Designing a minibinder against UPF0102 protein A2776_01395

The target is the bacterial UPF0102 protein A2776_01395, or possibly one domain of it.

Target sequence: MRIVNPVAVLGENFACEYLKNKKYKIIERNFRKKYEEIDIIAVQGSTLVFIEVKARTSGSFGSPFEGISSSKLRHLVQLAQFYKLLHPNLPDNMRIDAIGVTWSNNNNPQIEHLENISGF

Its site comprises the N-terminal residues, a helical stretch from P6 to N21, strand residues T57 and W103, and the loop from S104 to P109. The binder has 65 residues and meets the site with two helices.

Starting binder: SNEELEEIWELFTKIAFTIMEEALEYIEKNAKSEEEAHEQRMKLYQIMAQAMIEVGELLEELAKQ

Folding the sequences together gives this model.
Amino acid sequence: MRIVNPVAVLGENFACEYLKNKKYKIIERNFRKKYEEIDIIAVQGSTLVFIEVKARTSGSFGSPFEGISSSKLRHLVQLAQFYKLLHPNLPDNMRIDAIGVTWSNNNNPQIEHLENISGF
Amino acid sequence: SNEELEEIWELFTKIAFTIMEEALEYIEKNAKSEEEAHEQRMKLYQIMAQAMIEVGELLEELAKQ
Repeated sequence: MRIVNPVAVLGENFACEYLKNKKYKIIERNFRKKYEEIDIIAVQGSTLVFIEVKARTSGSFGSPFEGISSSKLRHLVQLAQFYKLLHPNLPDNMRIDAIGVTWSNNNNPQIEHLENISGF
Repeated sequence: SNEELEEIWELFTKIAFTIMEEALEYIEKNAKSEEEAHEQRMKLYQIMAQAMIEVGELLEELAKQ
């Protein structure tokens, strides 16, 4: 098995633990349709939350969220709506979040959690 | 050669993630509570990420020589 981007994989794992500690219930990870993917799908209270995770190793440069384009957001919205159709029993209230994980050589990782980065 | 360094990186990451999967199974079976399991998983991911960074930086430095 080849690990294409280990830092990104570990970032997604770490984000999942962060969400569990914040009392999110993780429903599914890496949901794909064709060429699009949602990294984490979770429930917080009565809200279905779709999470995009961005991980990197440089804590001193720019926002990890700079790579989330309006085109990417539109694709995430479409895929989230498709997921809800497949799971009608999950909450109707939906939200898209972003989590940035920044790994450094000698410090605990830094997490940024931006809630509701796109409307439906 | 840079090709050999890339092969070393791929082998390292494959082995490291295999060990991580075993550690995660051990944590699931042996942790005394979900809180303990959570703390152990967070620590495991930190250790793994640090190792990836350190080995990656070493290999990048060797590739410059």

Nothing here is measured: every structure and outcome is computed. Each variant edits the parent sequence, the best binder so far.

1. Q: Is it true that M48A with I53T leaves predicted binding unaffected? A: No, it drops sharply. In helix 2 of the parent sequence, M48 rests on target L10, and I53 on target T57 and W103. The variant finds no reliable pose, perhaps because both edits remove hydrophobic surface.

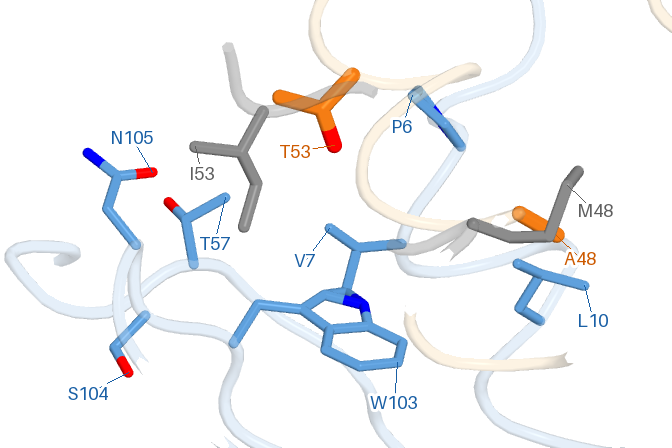
I53T and M48A near target L10, T57 and W103, with old side chains gray, new ones orange and target residues blue. The close-ups each come from a single predicted structure, whose polar contacts are dashed; the text follows the consensus of the predictions, so the two can differ.

2. Q: With Y45F and M48I, does the modelled binder become less sticky? A: Yes, far less. Y45 originally lies across target N13, F14 and E17. One edit removes its hydroxyl, the other puts a branched chain at the contact with target L10, and no convincing pose emerges.

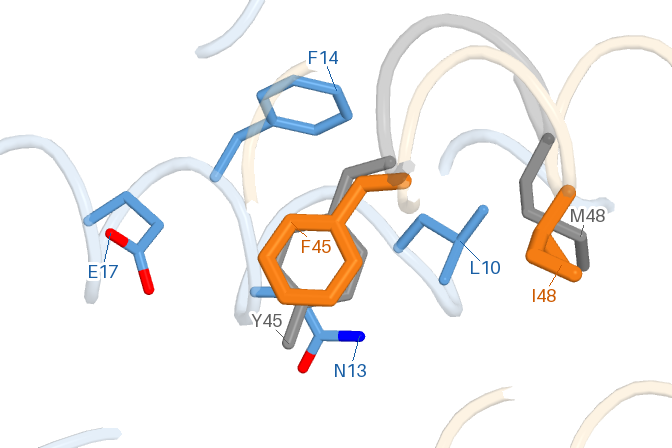
Y45F and M48I near target L10, N13, F14 and E17.

3. Q: Does the Q50R variant lose predicted affinity? A: Yes. Arginine keeps glutamine's contact with target N105 and adds a hydrogen bond to its backbone, so the contacts do not explain the loss.

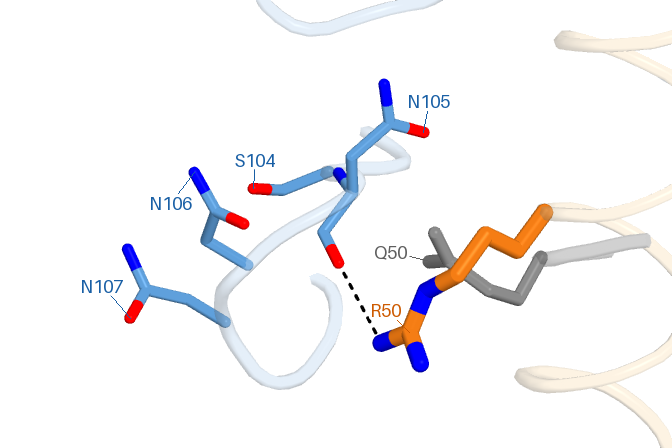
Q50R beside target S104 to N107.

4. Q: Claim: M42L with Q46T makes a better predicted binder. Agree or disagree? A: Agree, and both edits enter the parent sequence. In helix 2, leucine still meets target F14 and E17, and threonine still meets target P109. Less flexible side chains may make these contacts more cheaply, though neither edit is tested alone.

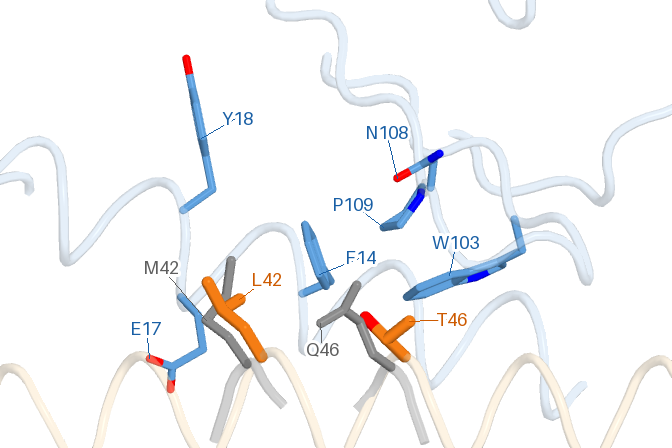
M42L and Q46T near target F14, E17 and P109.

5. Q: Is it true that T13S with A49L leaves modelled binding unchanged? A: No, it falls steeply. Beforehand, T13 in helix 1 touches target P6, and A49 in helix 2 touches target W103. The variant has no dependable pose; leucine may crowd the tryptophan, or serine may cover too little.

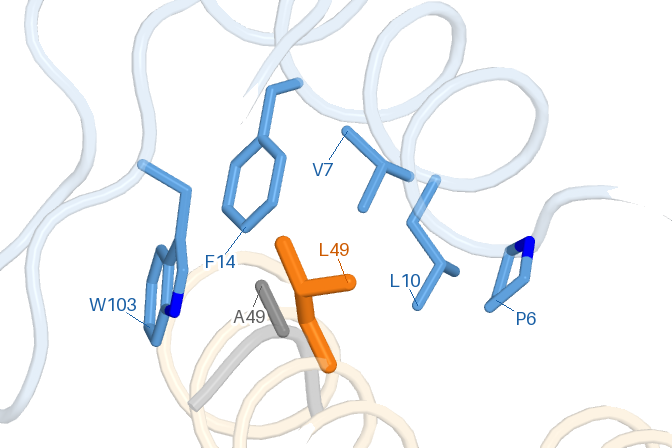
A49L near target L10, F14 and W103.

6. Q: With R41D and M48Q, is the binder predicted to be less sticky? A: Yes, much less, with no trustworthy pose. R41 forms a salt bridge with target E17, which aspartate would probably repel. Glutamine, meanwhile, would offer a polar amide to hydrophobic target L10.

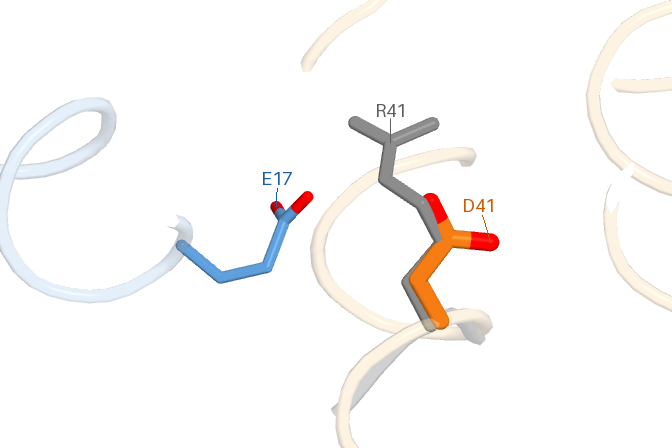
R41D beside target E17, with the variant laid onto the earlier design's pose.

7. Q: Does the L42Y variant lose computed affinity? A: Yes, a great deal. Leucine contacts both target F14 and E17, whereas tyrosine retains only F14. The ring is probably too bulky for this spot.

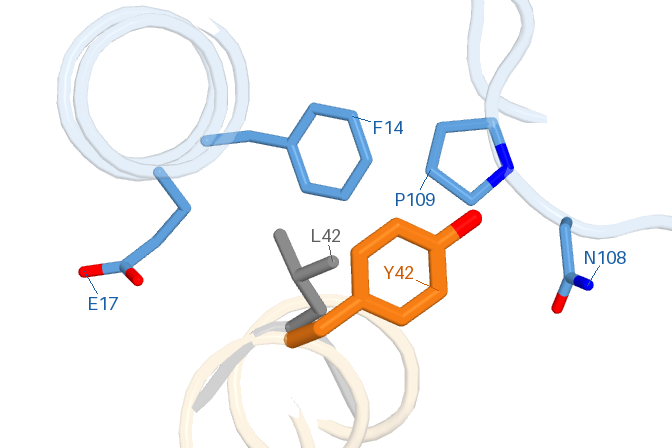
L42Y near target F14, E17, N108 and P109.

8. Q: Claim: A49V improves predicted binding. Agree or disagree? A: Disagree; it is far worse. Valine keeps target W103 and reaches target L10, but binder I53 loses W103 and binder Y45 loses target E17. Even two added methyl groups seem to wedge helix 2 away.

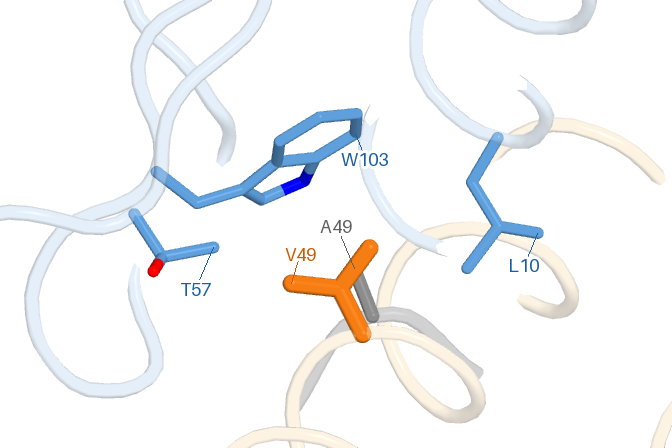
A49V near target L10, T57 and W103.

9. Q: Is it true that W9F with R41Y has no effect on predicted binding? A: No, it drops. In helix 1, phenylalanine preserves tryptophan's contact with target P6. Tyrosine still touches target E17 but cannot form the salt bridge, a plausible cause of the decline.

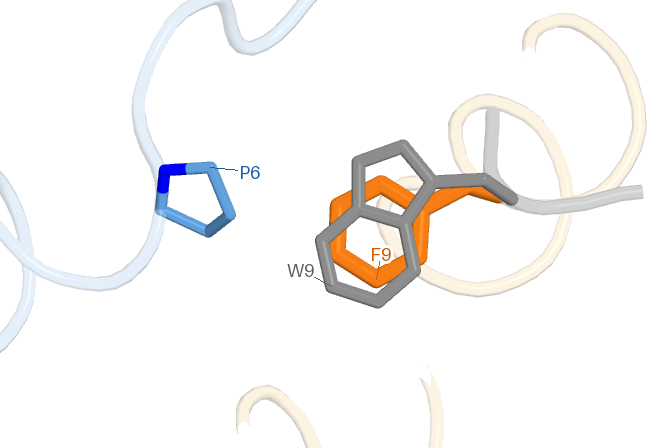
W9F beside target P6.

10. Q: With T13V, does the modelled binder become less sticky? A: No, it becomes stickier, and V13 is carried forward. Replacing threonine's hydroxyl with a methyl keeps target P6 and adds target I3. A nonpolar group of similar size apparently suits this hydrophobic patch.

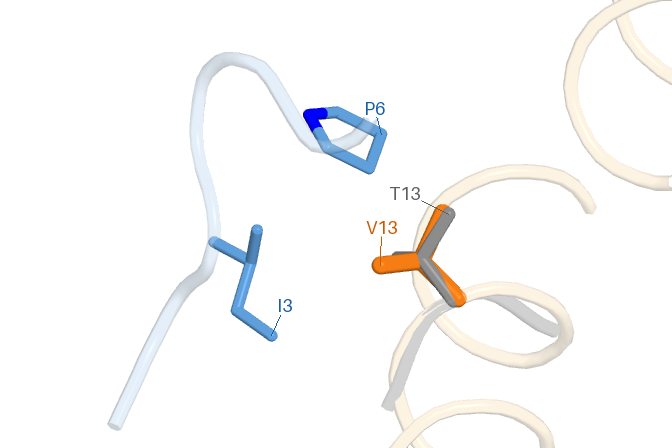
T13V beside target I3 and P6.

11. Q: Does the L24E and H38I variant lose predicted affinity? A: No, it gains, and becomes the parent sequence. Isoleucine in helix 2 gives up histidine's hydrogen bond to target E17 but lies against target E17, N21 and now K20. In helix 1, E24 grazes target N13, where leucine has no steady contact. Broader packing at 38 may help, but the edits are not separated.

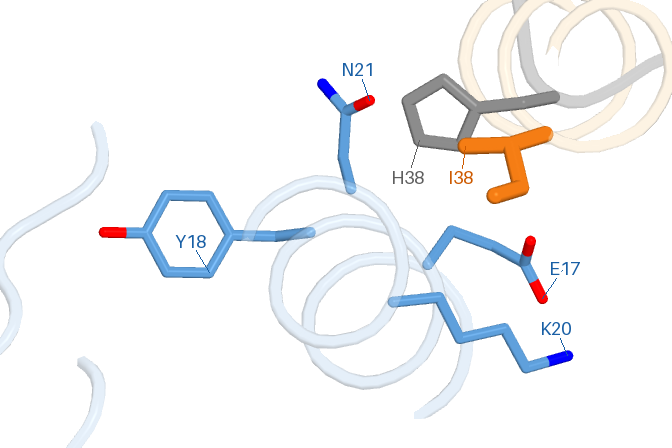
H38I near target E17, Y18, K20 and N21.

12. Q: Claim: L42K with A49F binds better in the model. Agree or disagree? A: Disagree; it binds far worse. Lysine retains target F14 and E17, and phenylalanine adds target L10 to W103. However, binder Q50 and I53 lose contacts with the target loop, again suggesting crowding at 49.

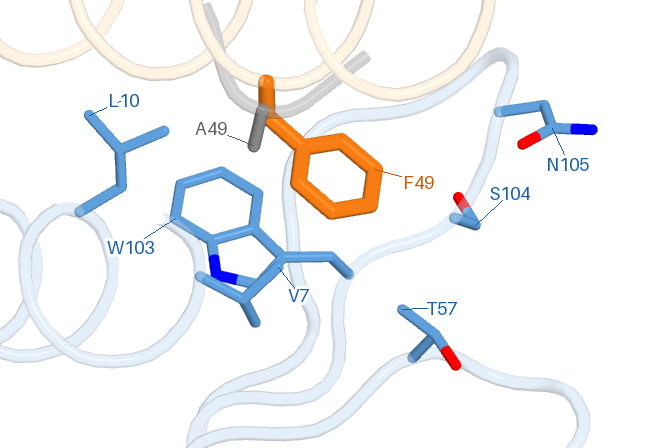
A49F near target L10, W103, S104 and N105.

13. Q: Is it true that I38R with Y45L leaves expected binding intact? A: No, it falls sharply. Arginine gains a hydrogen bond to target N21, but both new side chains lose target E17. Helix 1 also loses target I3 and its salt bridge to target R2, hinting at a shifted binder.

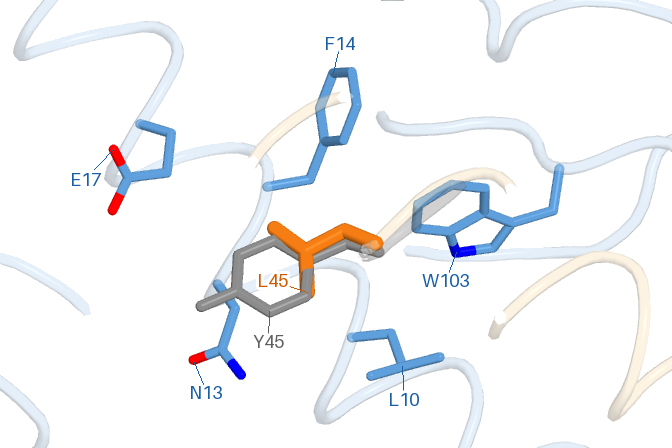
Y45L near target N13, F14 and E17.

14. Q: With V13L and M48V, is the binder less sticky in the prediction? A: Yes. Leucine keeps target P6 but misses I3, while valine still reaches target L10. Binder E10 loses its salt bridge to target R2. Shape may matter at 13 as much as hydrophobicity, though M48V could contribute.

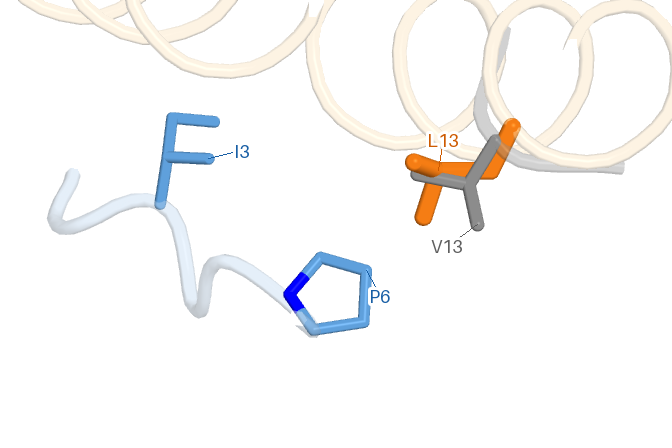
V13L beside target I3 and P6.

15. Q: Does the E21I and R41P variant lose modelled affinity? A: Yes, heavily. Position 21 in helix 1 only brushes target M1 either way. Proline still touches target E17 but removes the salt bridge and may distort helix 2, where Y45 loses that same glutamate.

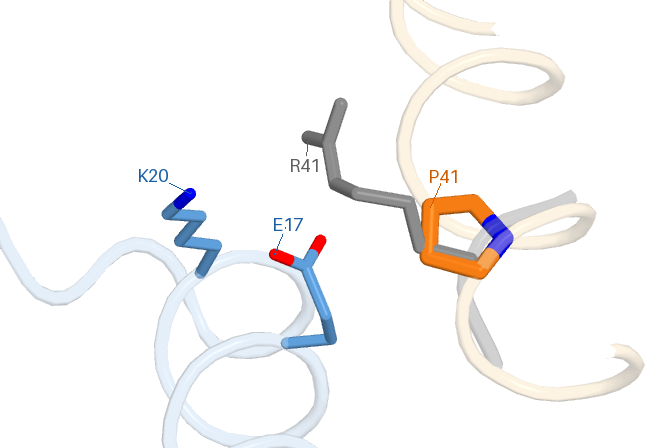
R41P near target E17 and K20.

16. Q: Claim: Y45M with Q50H is a stronger predicted binder. Agree or disagree? A: Disagree; it is far weaker. Both new side chains keep the old contacts, methionine adding target L10 and histidine target N106. Yet binder M48 loses target L10, and binder F17 loses target I3. The flexible methionine may be a poor substitute for a ring, but neither edit is isolated.

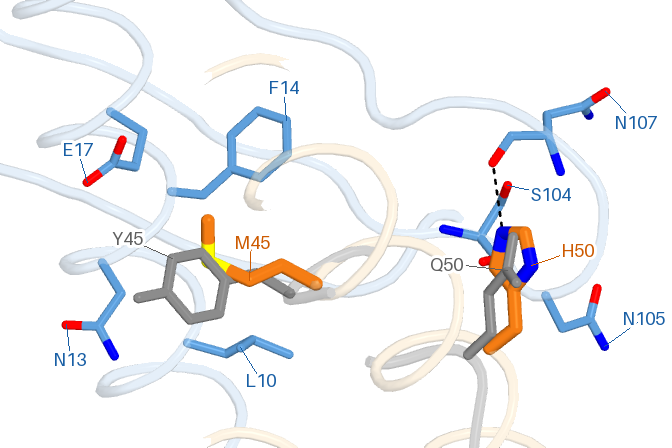
Y45M and Q50H near target L10, N13, F14, E17, N105 and N107.

The best design is variant 11, carrying T13V, L24E, H38I, M42L and Q46T. It has a confidently modelled interface and is predicted to bind far better than the start.

Final binder: SNEELEEIWELFVKIAFTIMEEAEEYIEKNAKSEEEAIEQRLKLYTIMAQAMIEVGELLEELAKQ

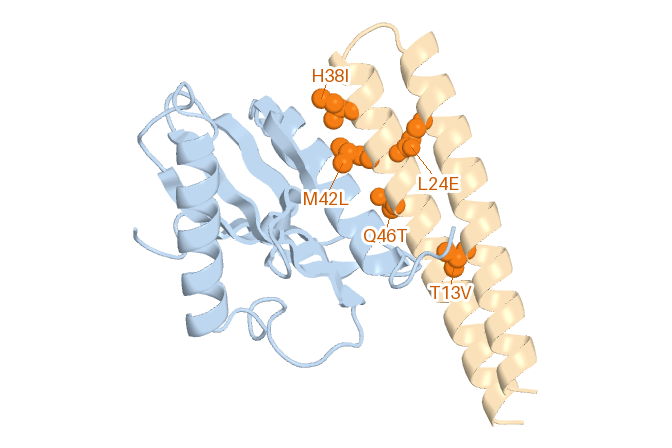
The final complex, with the target pale blue, the binder pale orange and side chains that differ from the start as orange spheres.

The predictions favor close hydrophobic packing. On helix 1, V13 and F17 cover target I3 and P6, with F17 extending to target V9 and L10, while E10 pairs with target R2. On helix 2, I38, L42, Y45 and M48 follow the target helix, and R41 supplies a positive charge for target E17. Binder A49 and I53 meet target W103, M52 meets target P6, and T46 and Q50 face the target loop.

Single edits give the clearest predicted preferences: valine over threonine at 13, leucine over tyrosine at 42, alanine over valine at 49, and glutamine over arginine at 50. Every replacement of R41, Y45 or M48 fares worse, though always alongside another edit. The models argue against extra bulk at 42 and 49, and against counting on an added contact when it may cost the neighbors theirs.